A protein surface that mixes acidic and basic side chains with aromatic and aliphatic ones is a demanding site, because a binder must cover the nonpolar groups while finding partners for the polar groups it removes from water. The target here, a RimJ/RimL family protein N-acetyltransferase from Actinomycetes, presented such a surface across helices, strands and loops. All structures were computed, and the effect of each mutation was judged from a model's assessment of the interface, with nothing measured experimentally.

Target sequence: MLDRSHRSEALLTARLSLRRPVPDDIDAIFAIHSDPTTCLHNPSDALSKREETVELFQRWDDHWRRFGYGYWVVRRRGSDRTLGFCGTKVMDLNGMSVLNLFYRFEASSWGQGVASEAATAVVEWVTERVPDLPVIARVRPANTASQRVAVRAGLVRAEHLDTAGEDGPDWIFAKNLLA

Starting 94-residue minibinder: MLPTEEEKQELHDAMTEVAESQLEAEIAANGGEIPPEAAPFLGPKDIGSEYVQYVAFRAGDDGRMTVEDAREEIQELRNDPEALREFVRRLRRN

Predicted starting complex, target first:
Amino acid sequence: MLDRSHRSEALLTARLSLRRPVPDDIDAIFAIHSDPTTCLHNPSDALSKREETVELFQRWDDHWRRFGYGYWVVRRRGSDRTLGFCGTKVMDLNGMSVLNLFYRFEASSWGQGVASEAATAVVEWVTERVPDLPVIARVRPANTASQRVAVRAGLVRAEHLDTAGEDGPDWIFAKNLLA
Amino acid sequence: MLPTEEEKQELHDAMTEVAESQLEAEIAANGGEIPPEAAPFLGPKDIGSEYVQYVAFRAGDDGRMTVEDAREEIQELRNDPEALREFVRRLRRN
Repeated sequence: MLDRSHRSEALLTARLSLRRPVPDDIDAIFAIHSDPTTCLHNPSDALSKREETVELFQRWDDHWRRFGYGYWVVRRRGSDRTLGFCGTKVMDLNGMSVLNLFYRFEASSWGQGVASEAATAVVEWVTERVPDLPVIARVRPANTASQRVAVRAGLVRAEHLDTAGEDGPDWIFAKNLLA
Repeated sequence: MLPTEEEKQELHDAMTEVAESQLEAEIAANGGEIPPEAAPFLGPKDIGSEYVQYVAFRAGDDGRMTVEDAREEIQELRNDPEALREFVRRLRRN
């Protein structure tokens, strides 16, 4: 018998409810990723077609199926309105498996500590469940707001890991680097 | 059918070679410097690993992609640098 409670996993904070994405979230994914304001520092993340969004959701869902974690849909507690997304996915960084922290929120939620609250909860959750992998965030140097989120979530600058990203240089923040 | 471990390694290596060869060609054409349009080939995500995950998902989830389809796709991308850049951009999106 399948454990259906795993499919509805939720993570709660003081103000937020985080849950696994479902197909009904595709419209919210598209709305947030097609807004040029939310992708200002990472235009390579922008979506222009709903078909791209279906493909993206399927990759997010595949990660959840394979690992039991991924990017969460973030809402205020008691609300159906999607504020954004926050989570970690496994990636390879220079031969090392790491958890890449991602957060993107609608512009109307900015300036309220939402991204920091979500990212802190995600980092705590994943560090407990996946203690063997470091958590990283890749952040553009000009994106000081995103840098503050990473720092508030407990990541620290790892200058020696800085690299070229899809949209230009990336500064690396990390937690739980081993060796 | 899901690709075997040997088929995964084959696809990983083929896609990596295509992407690296194109990046090298774009650098050479730009006087030894990385041109802006080469941005999709940059960054820490291993393109070969991302491609294998993409193929395995398509083969398993919707059953519409075979290993032969993946081999044909790599060949098409090898011969079309603009399509390759756009494909890699999509492949590496968060």

Each mutant was built on and compared with the template, the best design up to that point. The starting design, which could not be placed reliably on the target, was the first template.

R93E, a charge reversal in the binder's C-terminal loop, was predicted to weaken binding. Neither version had a dependable binding mode, so the difference could not be traced to a contact.

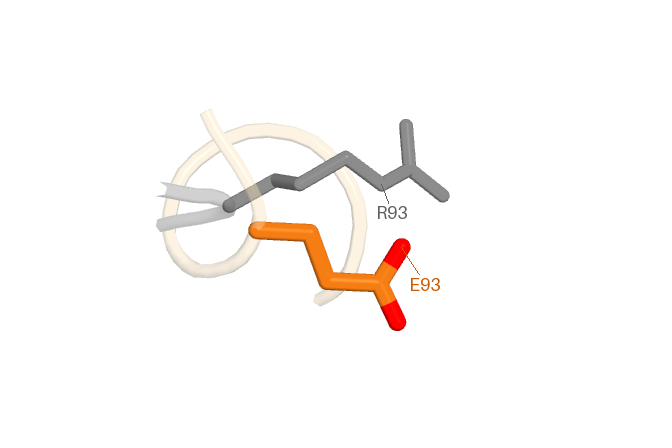
R93E, with the earlier binder overlaid on the new pose and no target residue near enough to draw; close-ups show old side chains in gray, new ones in orange and target residues in blue. Dashes in these pictures mark polar contacts in a single prediction; the discussion ignores those that don't recur across predictions.

R93Y was also expected to give a weaker binder. An aromatic ring in place of the positive charge left the placement unresolved, and R93 was retained.

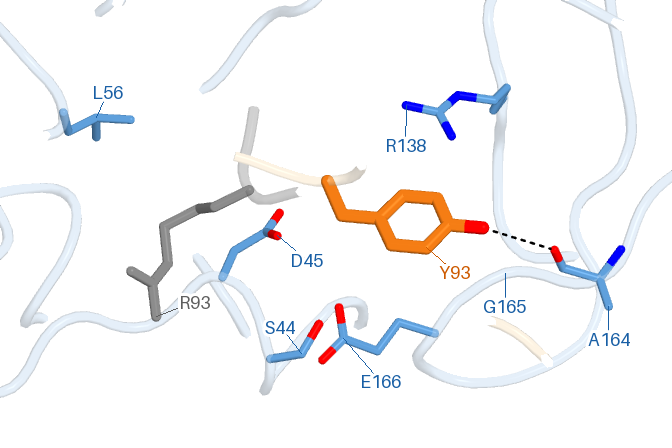
R93Y with target residues including D45, L56, R138 and E166.

R90E, in binder helix 5, was predicted to impair binding. Again there was no trustworthy complex from which to explain the effect of reversing the charge.

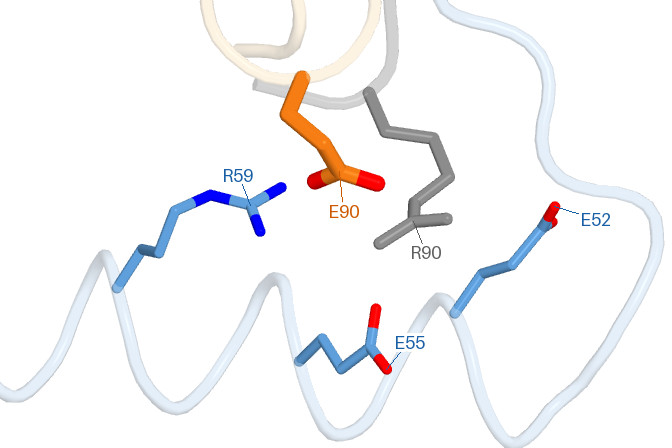
R90E with target E52, E55 and R59.

D46S, in helix 3, was predicted to strengthen binding. The binder now adopted a defined pose, with S46 lying at the edge of contact with target D92. An aspartate there would have brought two carboxylates together, so the small neutral serine probably relieved a repulsion. This mutant became the template.

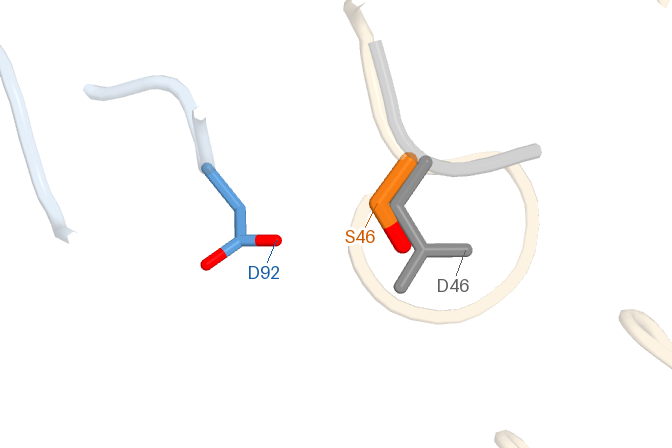
D46S with target D92.

Shortening a helix 3 side chain with E50D was predicted to weaken binding. E50 had only grazed target M91, yet the mutant lost its defined pose. So faint a contact did not explain the result, and E50 stayed in the template.

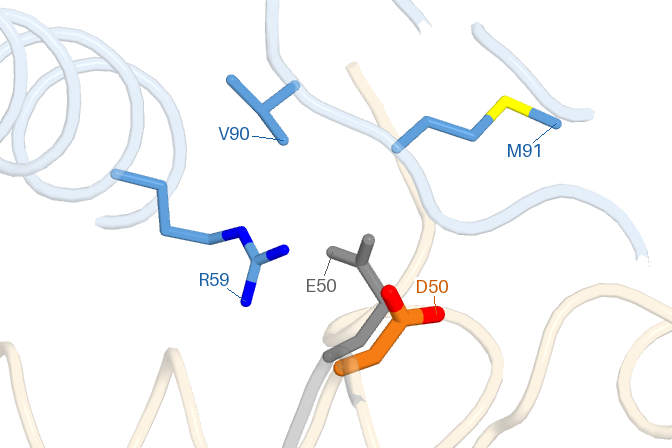
E50D overlaid on the earlier design's pose, with target R59, V90 and M91.

E6A, in helix 1, was predicted to be tolerated, with essentially no change in binding. Neither side chain made persistent contact with the target, although a distant hydrogen bond between binder N94 and target N100 disappeared. The mutation was not kept.

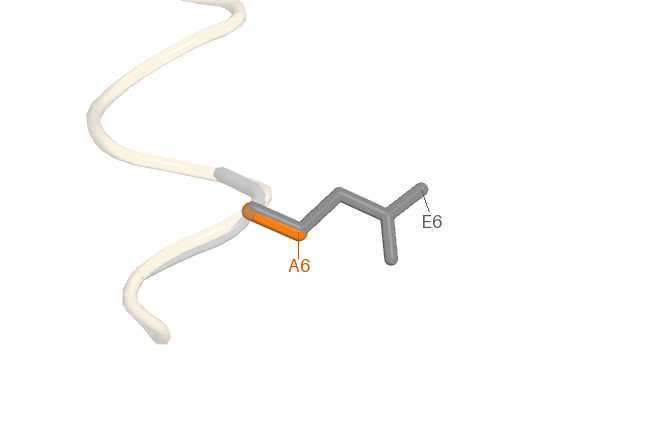
E6A, with the earlier binder overlaid on the new pose and no target residue within drawing range.

L91W, in helix 5, was predicted to be severely damaging. The backbone of L91 had formed a hydrogen bond with target R59, whereas the mutant could not be positioned with confidence. Tryptophan offers the same backbone groups, so its bulk may have disturbed the helix or its approach to the target.

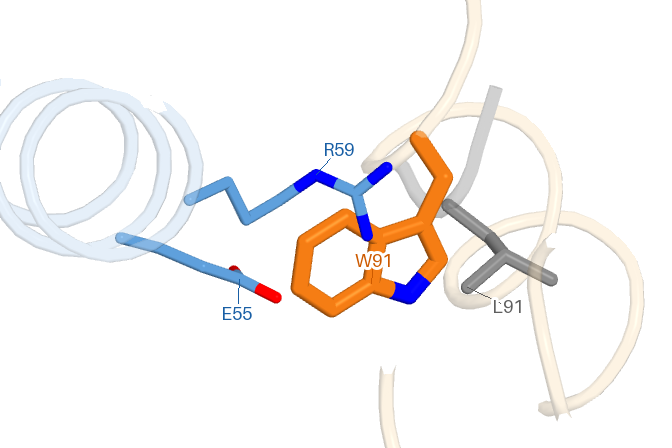
L91W overlaid on the earlier design's pose, with target E55 and R59.

Y54D, in helix 3, was predicted to improve binding. The tyrosine had merely brushed target R59, while the aspartate formed a salt bridge with it. Binder R64 also gained packing against target Q58 and a salt bridge with target D62. A carboxylate evidently suited this arginine better than a loosely placed ring, and Y54D joined D46S in the template.

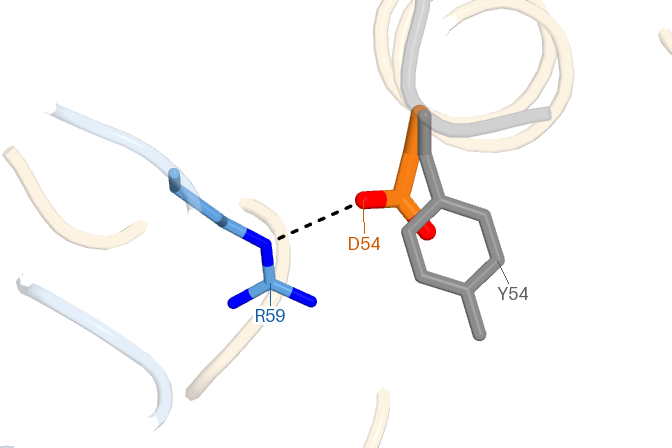
Y54D with target R59.

The loop mutation G43N was expected to produce a stronger binder. Its own contacts remained marginal, moving from target A164, G165 and E166 to target N94, T163 and A164. Larger changes occurred elsewhere: binder S46 formed a hydrogen bond with target D92, binder Q53 formed one with the backbone of target V90, and binder R89 packed against target E166. Binder P44 and K45 lost their packing on target T163 and M91, respectively, and K45 no longer lay close to the like charge of target R138. Replacing the flexible glycine may therefore have helped by reseating the loop and the adjoining helix. G43N was carried forward.

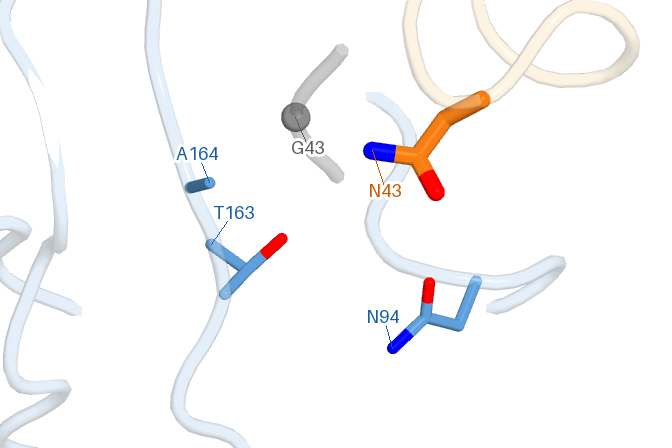
G43N, with the earlier binder overlaid on the new pose, beside target N94, T163 and A164.

At the binder's C terminus, N94K was predicted to weaken binding greatly. The asparagine had hydrogen bonded to target Y71, N100 and R138, and the lysine lost these bonds. It kept the packing on target F102 and the backbone hydrogen bond to target W60, and added packing and a salt bridge with target D45. Elsewhere, binder D61 paired with target R65, but binder R64 and R89 lost packing on target Q58 and E166. The new ion pairs apparently could not replace a compact amide able both to donate and to accept hydrogen bonds.

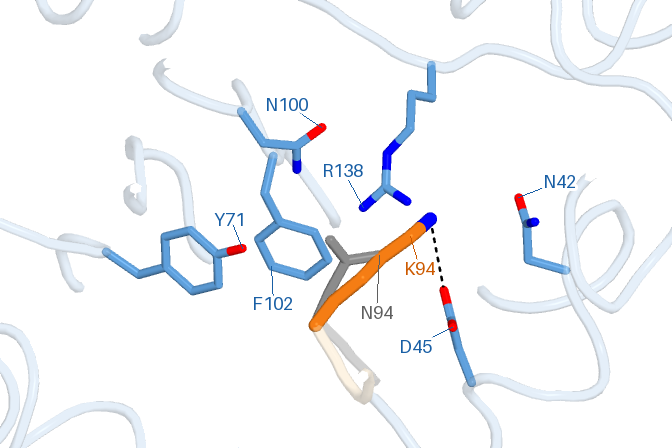
N94K with target N42, D45, Y71, N100, F102 and R138.

F57K, in helix 3, was expected to be a much weaker binder. The phenylalanine had packed against target D62, H63, R66 and F67, and with lysine no reliable pose remained. Loss of the broad, flat ring was the likely cause, perhaps compounded by a positive charge near R66.

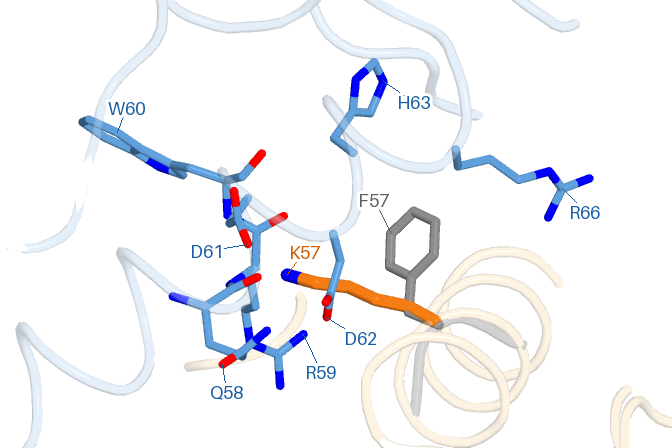
F57K overlaid on the earlier design's pose, with target residues including R59, D62, H63 and R66.

R93L was predicted to impair binding. In this template the arginine lay against target L47 and L56, whereas the leucine packed on target D45 and formed a backbone hydrogen bond with target K89. Binder R89 traded its packing and salt bridge with target E166 for a salt bridge with target E52. Binder N94 gained packing on target Y71, but the bond from binder S46 to target D92 was lost. A more hydrophobic residue thus failed to hold the two target leucines, suggesting that the reach or charge of arginine mattered, in line with R93E and R93Y.

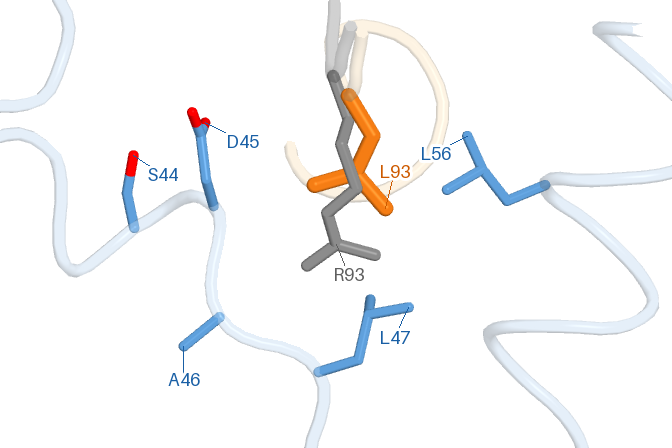
R93L with target S44, D45, A46, L47 and L56.

A large loss of binding was predicted for R89N, in helix 5. The asparagine still packed on target E166 but could not form the arginine's salt bridge. Binder R93 took over that pairing, and binder S46 gained a hydrogen bond to the backbone of target N94. Meanwhile, binder Q53 lost its bond to target V90, and binder F57 came away from target H63 and F67. The original ion pair seemed to help keep the wider interface in register.

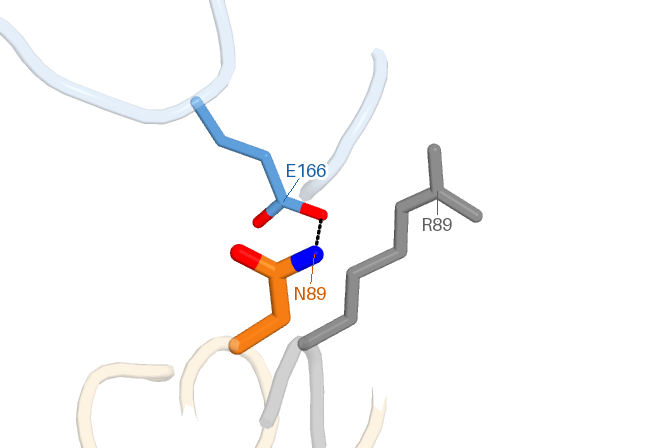
R89N with target E166.

E50D, made this time on the template carrying G43N+D46S+Y54D, was predicted to be advantageous. E50 had only skimmed target M91 and D92, while the shorter D50 formed a hydrogen bond with the backbone of D92. The same mutation had been unfavorable before Y54D and G43N were present, so those changes may have positioned helix 3 where an aspartate could meet this backbone. The mutant became the template.

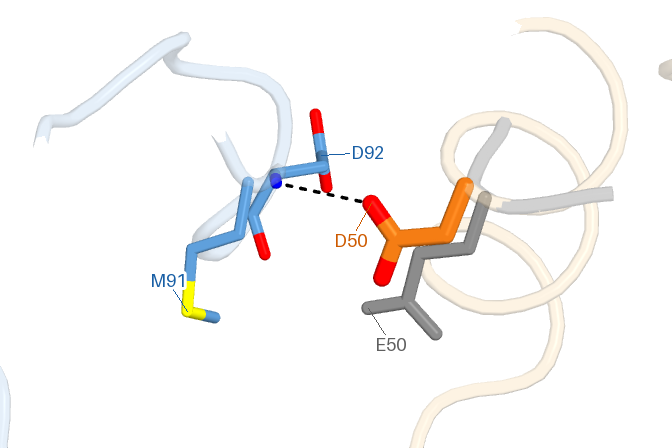
E50D with target M91 and D92.

F57D was predicted to weaken binding sharply. The aspartate formed a salt bridge with target R66 and still touched target D62, but the packing on H63, R66 and F67 was gone, as was that of binder D61 on target R65. With both charges unfavorable at position 57, the ring's coverage of this patch appeared to matter more than an ion pair.

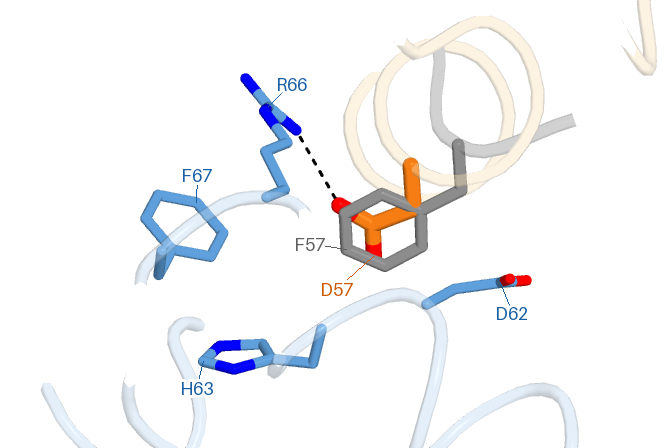
F57D with target D62, H63, R66 and F67.

The best design overall was G43N+D46S+E50D+Y54D, which had a confidently modelled interface and was expected to be a far stronger binder than the starting design.

Its sequence: MLPTEEEKQELHDAMTEVAESQLEAEIAANGGEIPPEAAPFLNPKSIGSDYVQDVAFRAGDDGRMTVEDAREEIQELRNDPEALREFVRRLRRN

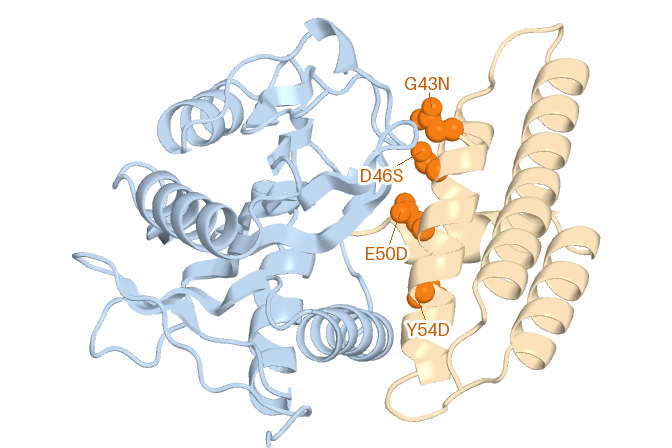
The final complex, with the target in pale blue, the binder in pale orange and side chains that differ from the start as orange spheres.

The predictions favored an interface carried by binder helix 3 and the C-terminal segment. In helix 3, they favored an aromatic ring at position 57 against target H63, R66 and F67, an acid at 54 facing target R59, and a small neutral hydrogen bonding residue at 46 beside target D92. Aspartate at 50, bonded to the D92 backbone, was preferred only once the neighboring mutations were in place. In the preceding loop, asparagine was preferred to glycine at 43 and ultimately hydrogen bonded to target T163.

Near the C terminus, the models favored arginines at 89 and 90, paired with target E166 and E55, and an arginine at 93 lying on target L47 and L56. Position 94 called for an amide among target D45, Y71, N100 and R138. The changes to avoid, by these predictions, were a charge at 57, an acid at 46, tryptophan at 91, lysine at 94 and the tested replacements of those three arginines. A new salt bridge was not predicted to pay when it came at the cost of aromatic packing or an established hydrogen bond network.